Side-chain changes in a minibinder against the C2orf76 homolog

The target is the UPF0538 protein C2orf76 homolog. Its site combines a proline-rich stretch running from a loop into a helix, a polar patch of strand and loop residues, and the C-terminal tail.

Target sequence: MAPEEVTITVRLIRSFEHRNFKPVVYHGVNLDQTVKEFIIFLKQDVPLRTSLPPPFRNYKYDTLKIIHQAHKSKTNELVLSLEDDDRLLLKEDSTLKAAGIASETEIAFFCEEDYKNYKANPISSW

Starting binder, a helical miniprotein of 69 residues: SMRAMEYKQYILSLVEELRELLREEDPSPHDVRMLVDFLIELIEEMFRQFPDEPDEEMERILRELKRMQ

Co-folded model of the target and the binder:
């Protein structure tokens, strides 16, 4: 069994419109697990992270999207792109490897409802 | 402005989370400190983003939070 374990950054998005993000680094992530299994793990682990302010620990994150693929693109963007959902939203039935996750990948973890609302009005204007 | 009001409402929701945390039987001093520091940062950022929109309530809350540090 060759280990398909990597280090990735999970960016927790508490609020899209207010740009409230906090990164969490995960070492030893098994790429052969499914996206669904990884989401379950994150939902169990994030609340235990005392280095995060409480609003980031106890939130209803349910969805993953790739921000930065380790070797396919470079970007200086500080926010999640609203483009390419078909390619970048992780499908629960896929393994992390099949979803394109590799060492140094950064993925966003957020509430799907918040994302949909933000996409509909990406700038809170009046 | 609408943006400033939306920012304020987000901050107020987190202030309520702090109040709820402080009502717990044995609130974690670490969690309280983390949330207080986070709220101070957010309020100060609100003032930087909206410098022409002074807000007396936010100024009062900021002073209270800084006393708690």
């Amino acid at each position: 069994m060759a280990p398909e374990e990597v280090t990735i950054t999970v960016r927790l998005i508490r609020s899209f419109e207010h740009r409230n993000f906090k990164p969490v680094v995960y070492h030893g992530v098994n790429l052969d697990q499914t996206v669904k299994e990884f989401i379950i793990f994150l939902k169990q682990d994030v609340p235990l992270r005392t280095s995060l302010p409480p609003p980031f620990r106890n939130y209803k994150y349910d969805t993953l999207k790739i921000i930065h693929q380790a070797h396919k693109s470079k970007t200086n963007e500080l926010v999640l792109s609203l483009e390419d959902d078909d390619r970048l939203l992780l499908k629960e039935d896929s393994t992390l490897k099949a979803a394109g996750i590799a060492s140094e990948t950064e993925i966003a973890f957020f509430c799907e409802e918040d994302y949909k609302n933000y996409k509909a009005n990406p700038i809170s204007s009046w | 402005s609408m943006r400033a009001m939306e920012y304020k409402q987000y901050i107020l929701s987190l202030v309520e989370e702090l109040r709820e945390l402080l009502r717990e039987e044995d609130p974690s001093p670490h969690d309280v400190r983390m949330l207080v520091d986070f709220l101070i940062e957010l309020i100060e950022e609100m003032f930087r983003q909206f410098p022409d929109e002074p807000d007396e309530e936010m100024e009062r809350i900021l002073r209270e939070l800084k006393r708690m540090q």

All structures and outcomes here are computed predictions, with nothing measured in a lab. The binder's first helix lies mainly along the polar patch, at target R14, S15, H18 and N20, while its second covers target T50 to R57, including the prolines. Each design is made from the best one so far, called the baseline, and compared with it.

Design 1 changes E to R at position 6 and L to H at position 35. Binder E6 only grazes target H18, while L35 rests on target P54 and P55. The pair is predicted to bind far more tightly and becomes the baseline. Binder H35 keeps the proline contacts, and R6 forms a salt bridge with target E17. Replacing a negative charge with a positive one near that glutamate plausibly helps, though neither change is tested alone.

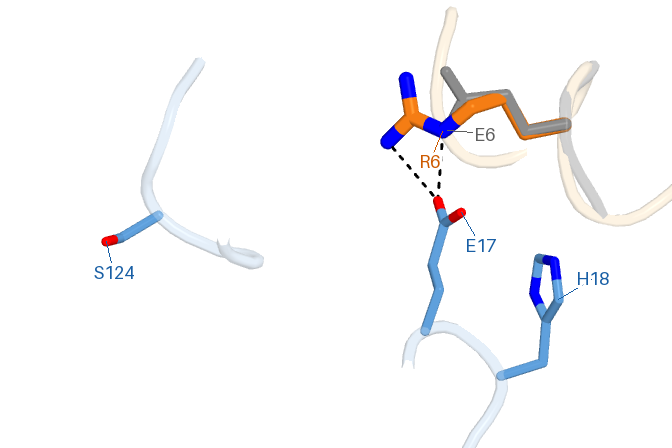
E to R at binder position 6, with the old side chain gray, the new one orange, and target E17, H18 and S124 blue. In every panel, a dashed line is a polar contact in that particular model; only those that persist from model to model count as bonds in the text.

Design 2 changes L to Y at position 14, where the first helix meets target P55. A much weaker binder is expected, and the baseline stays. No reliable bound arrangement emerges, so it is only an inference that tyrosine is too bulky here.

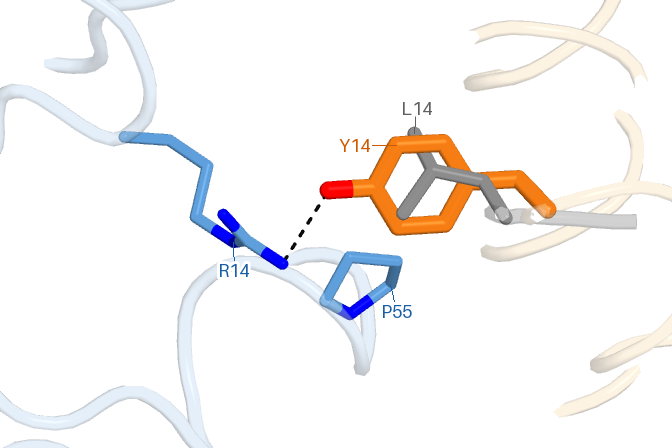
L to Y at binder position 14, beside target R14 and P55.

Design 3 changes Y to R at position 10 and H to L at position 30. Binder Y10 lies against target S15, H18 and N20 and hydrogen-bonds to N20; binder H30 hydrogen-bonds to the backbone of target T50. Predicted binding is far weaker, and both changes are dropped. The binder cannot be placed with confidence, and losing either set of contacts could be responsible.

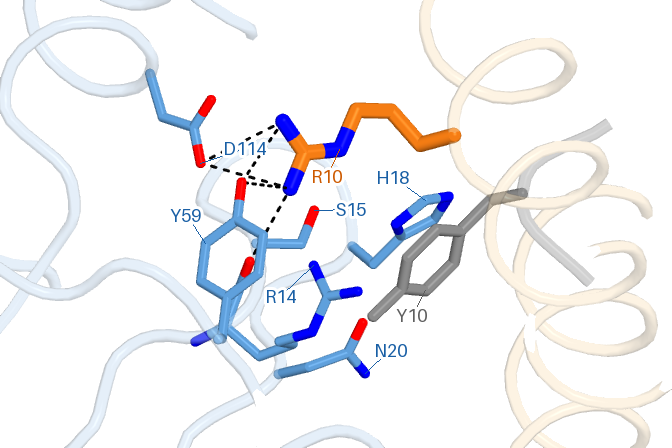
Y to R at binder position 10, near target R14, S15, H18 and N20.

Design 4 changes Y to M at position 7 and E to K at position 24. Binder Y7 leans on target H18, while E24 sits in a binder loop without lasting target contact. This design is expected to be a stronger binder, and both changes carry forward. Binder M7 still meets target H18 and K24 gains no partner, so the contacts leave the gain unexplained.

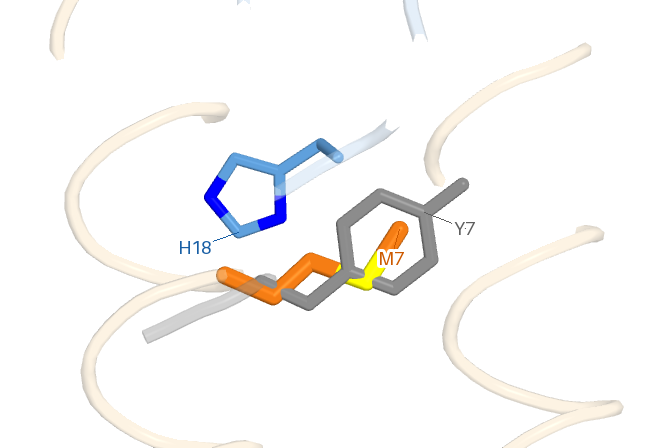
Y to M at binder position 7, beside target H18.

Design 5 changes Y to E at position 10, replacing the ring that spans target S15, H18 and N20. It is predicted to bind much more weakly and is set aside. The glutamate touches target H18 and forms a salt bridge with target R14, while binder R3 and R6 gain tail contacts and binder F38 loses target P55. The new charge pair apparently cannot replace the ring's packing and hydrogen bond.

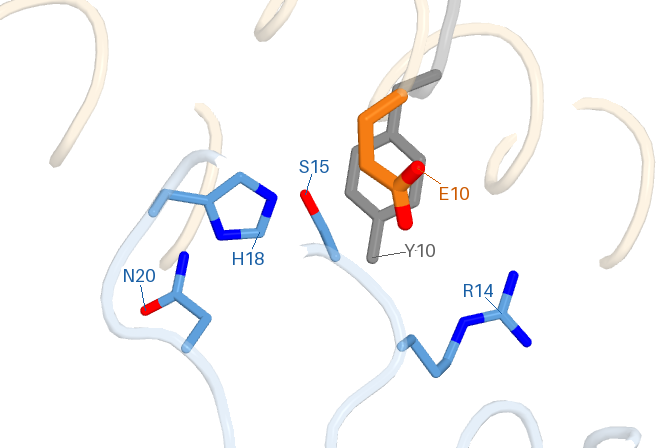
Y to E at binder position 10, with target R14, S15, H18 and N20.

Design 6 changes L to N at position 42, where the second helix just brushes target N20. Tighter binding is predicted, making this the new baseline. Binder N42 hydrogen-bonds to target N20, probably giving that polar amide a more suitable partner than leucine's hydrocarbon.

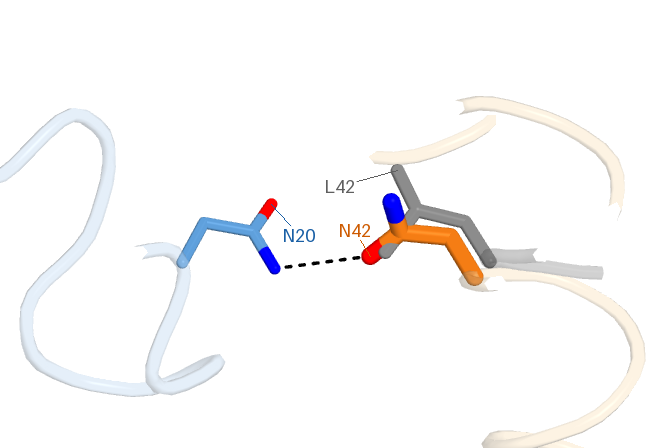
L to N at binder position 42, beside target N20.

Design 7 changes M to T at position 7 and Y to T at position 10. Both old residues touch target H18, and the tyrosine also reaches target S15 and N20. The result is expected to be a far weaker binder, so the baseline holds. Both threonines contact target H18, but position 10 loses its other partners, likely because threonine is too short.

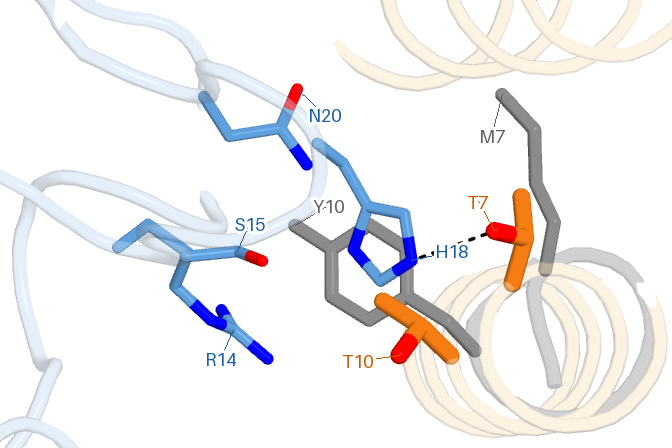
Y to T at binder position 10 and M to T at position 7, with target R14, S15, H18 and N20.

Design 8 changes L to F at position 14, against target P55. It is predicted to bind more weakly, and leucine stays. The phenylalanine keeps that proline contact and adds target R14, so touching more is not always better. Together with design 2, this suggests that aromatic rings fit this space poorly.

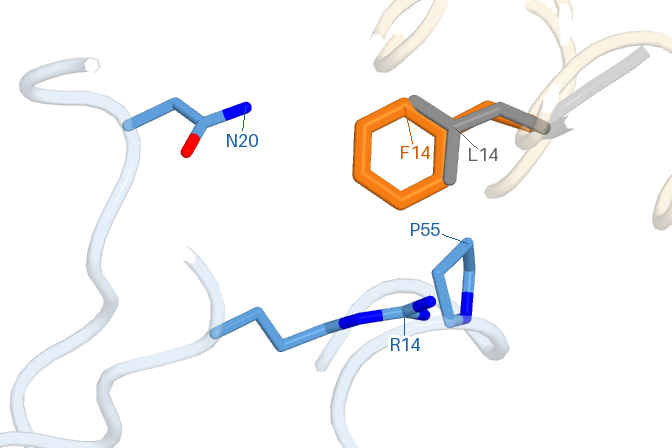
L to F at binder position 14, with target R14, N20 and P55.

Design 9 changes H to N at position 30 and E to R at position 56. Binder H30 sits against target T50 and bonds to its backbone; E56, on the binder's third helix, has no regular partner. Predicted binding is about the same, and neither change is kept. Binder N30 only skims target T50, R56 stays unengaged, and binder R3 and R6 pick up target I123. The backbone hydrogen bond may be dispensable, although compensation is possible.

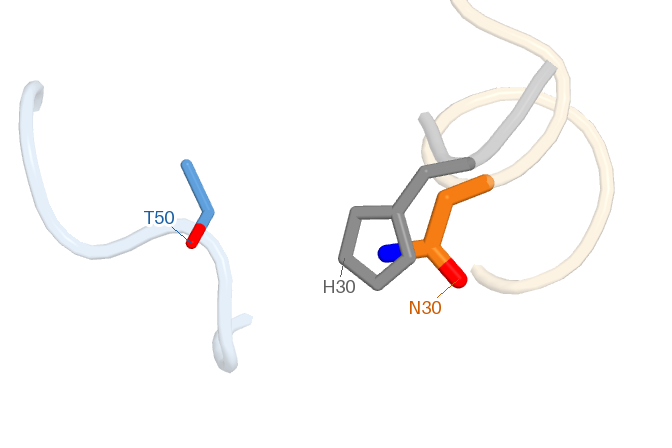
H to N at binder position 30, beside target T50.

Design 10 changes M to T at position 7 alone, next to target H18. It is expected to bind about as well as the baseline, which stays. Threonine preserves the contact, and this tolerance points to position 10 as the source of the loss in design 7.

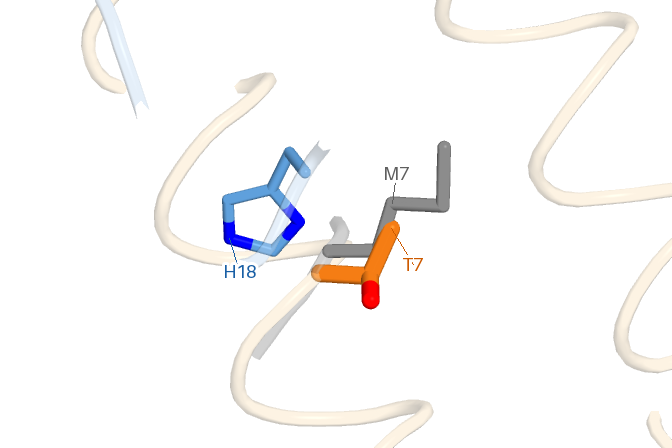
M to T at binder position 7, beside target H18.

Design 11 changes Y to W at position 10 and M to V at position 34. Binder Y10 occupies the polar patch, while M34 stretches along target S51, L52 and P53. Much weaker binding is predicted, and both are discarded. Tryptophan covers the same residues as tyrosine but lacks the hydrogen bond to target N20, and valine reaches only target P53. Binder F38 also trades target P55 for K22. Either change could account for the loss.

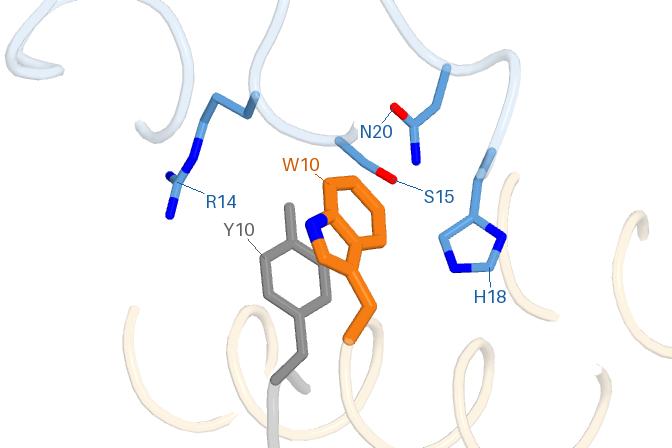
Y to W at binder position 10, with target R14, S15, H18 and N20.

Design 12 changes P to R at position 54, in a binder loop with no persistent target contact. Predicted binding is essentially unchanged, and the baseline remains. The arginine finds no partner either, as would be expected away from the interface.

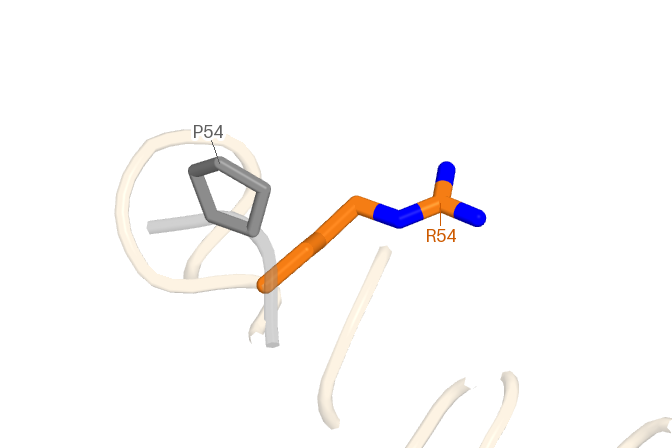
P to R at binder position 54, with no target residue near enough to draw.

Design 13 changes Y to Q at position 10, facing target S15, H18 and N20. This is expected to be a much weaker binder and is not kept. Glutamine retains only target H18; binder R6 stops packing against target E17, while binder R3 gains target I123. An ability to hydrogen-bond seems insufficient without tyrosine's shape and reach.

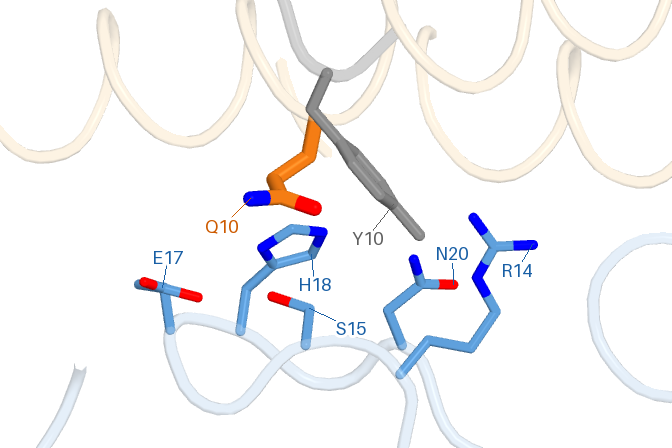
Y to Q at binder position 10, with target R14, S15, E17, H18 and N20.

Design 14 changes F to Y at position 38, whose ring nestles among target N20, P53, P55 and F56. It is predicted to bind more weakly, so phenylalanine stays. Tyrosine keeps the nonpolar contacts, touches target K22 and hydrogen-bonds to the backbone of target N20. Removing its hydroxyl from water may cost more than that bond returns.

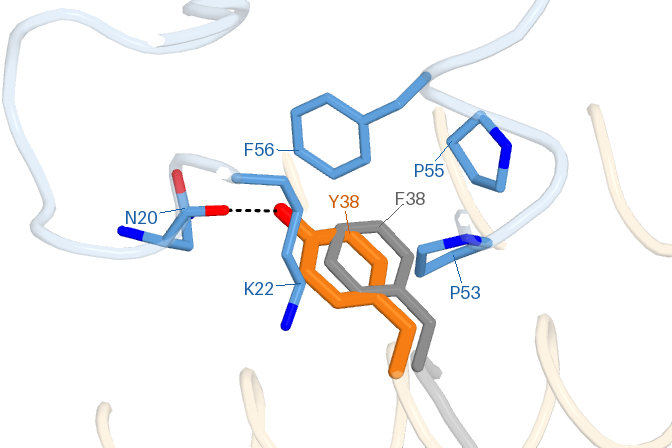
F to Y at binder position 38, with target N20, K22, P53, P55 and F56.

Design 15 changes R to T at position 3 and E to W at position 17. Binder R3 lies against target W126, and binder E17 forms a salt bridge with target R14. Predicted binding falls sharply, leaving the baseline in place. The complex is too uncertain to assign contacts. Swapping the charge pair for a bulky ring is a plausible cause, but position 3 may contribute.

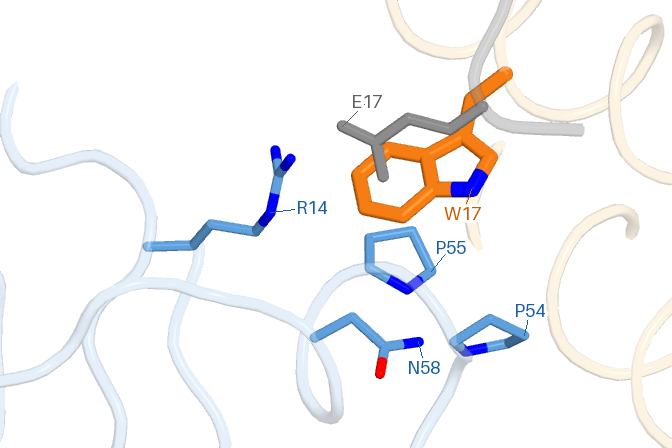
E to W at binder position 17, with target R14, P54, P55 and N58.

Design 16 changes R to Y at position 6 and Y to L at position 10. Binder R6 pairs with target E17 and bonds to the backbone of target S124, while Y10 covers target S15, H18 and N20. A far weaker binder is expected, and neither change survives. Binder Y6 scarcely reaches target E17 and H18, and L10 holds only H18. Polar interactions vanish at both positions, so both may matter.

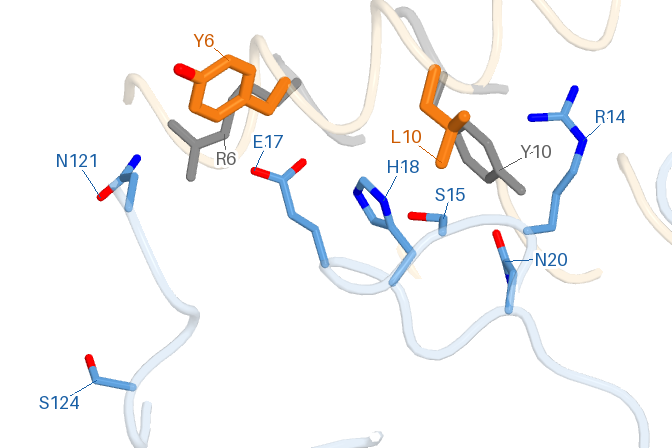
R to Y at binder position 6 and Y to L at position 10, near target S15, E17, H18, N20 and S124.

Design 17 changes M to F at position 7, against target H18. No real difference in binding is predicted, and methionine stays. The ring meets the same histidine, suggesting that this contact makes few demands on shape.

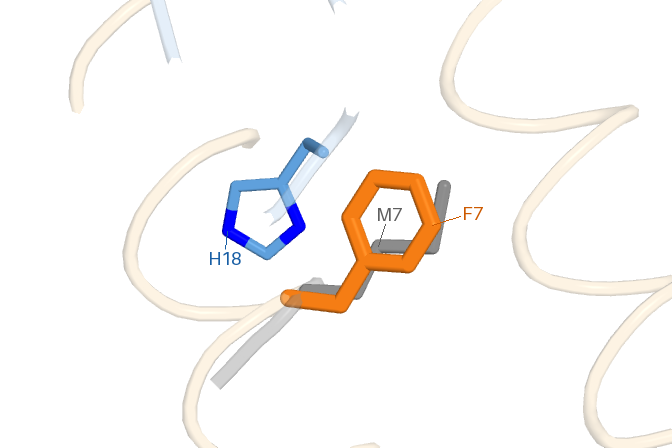
M to F at binder position 7, beside target H18.

Design 18 combines M to F at position 7 with E to R at position 41. Binder M7 touches target H18, and E41 has only a glancing contact with target K22. The pair is expected to bind about as tightly as the baseline and is not adopted. Binder F7 keeps target H18, R41 brings a positive charge near target K22, and binder R6 loses its packing against target E17. Water may soften the repulsion between the like charges.

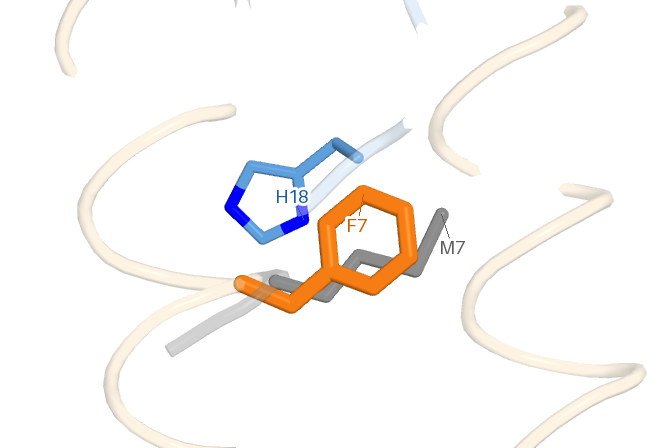
M to F at binder position 7, shown with target H18.

The best overall is design 6, predicted to bind far more tightly than the start. It carries E to R at position 6, Y to M at position 7, E to K at position 24, L to H at position 35 and L to N at position 42.

Final sequence: SMRAMRMKQYILSLVEELRELLRKEDPSPHDVRMHVDFLIENIEEMFRQFPDEPDEEMERILRELKRMQ

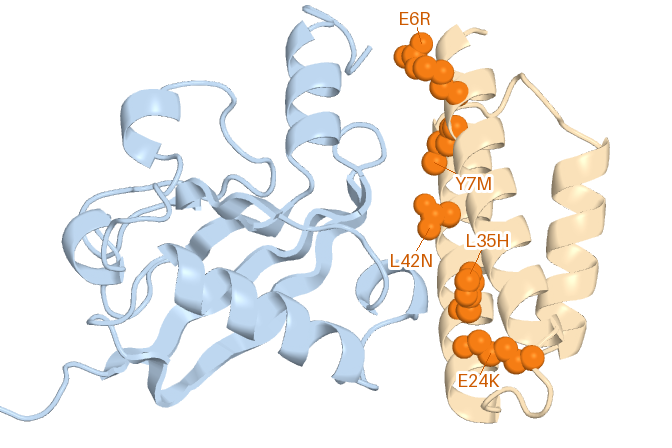
The final complex, with the target pale blue, the binder pale orange, and side chains that differ from the start as orange spheres.

Against this target, the predictions most consistently favor tyrosine at binder position 10, where it combines broad packing with a hydrogen bond to target N20. They also favor asparagine at position 42 beside the same target residue, leucine at position 14 against target P55, and phenylalanine at position 38 against the prolines and target F56. With less certainty, because the evidence comes from paired changes, they favor a positive side chain at position 6 for target E17, a negative one at position 17 for target R14, and a long nonpolar one at position 34.

Binder position 7 accepts methionine, threonine or phenylalanine, and the arginines tried at positions 41, 54 and 56 bring no evident benefit. The predictions argue against replacing binder Y10, placing an aromatic ring at position 14 or adding a hydroxyl at position 38, even when the change creates a new contact.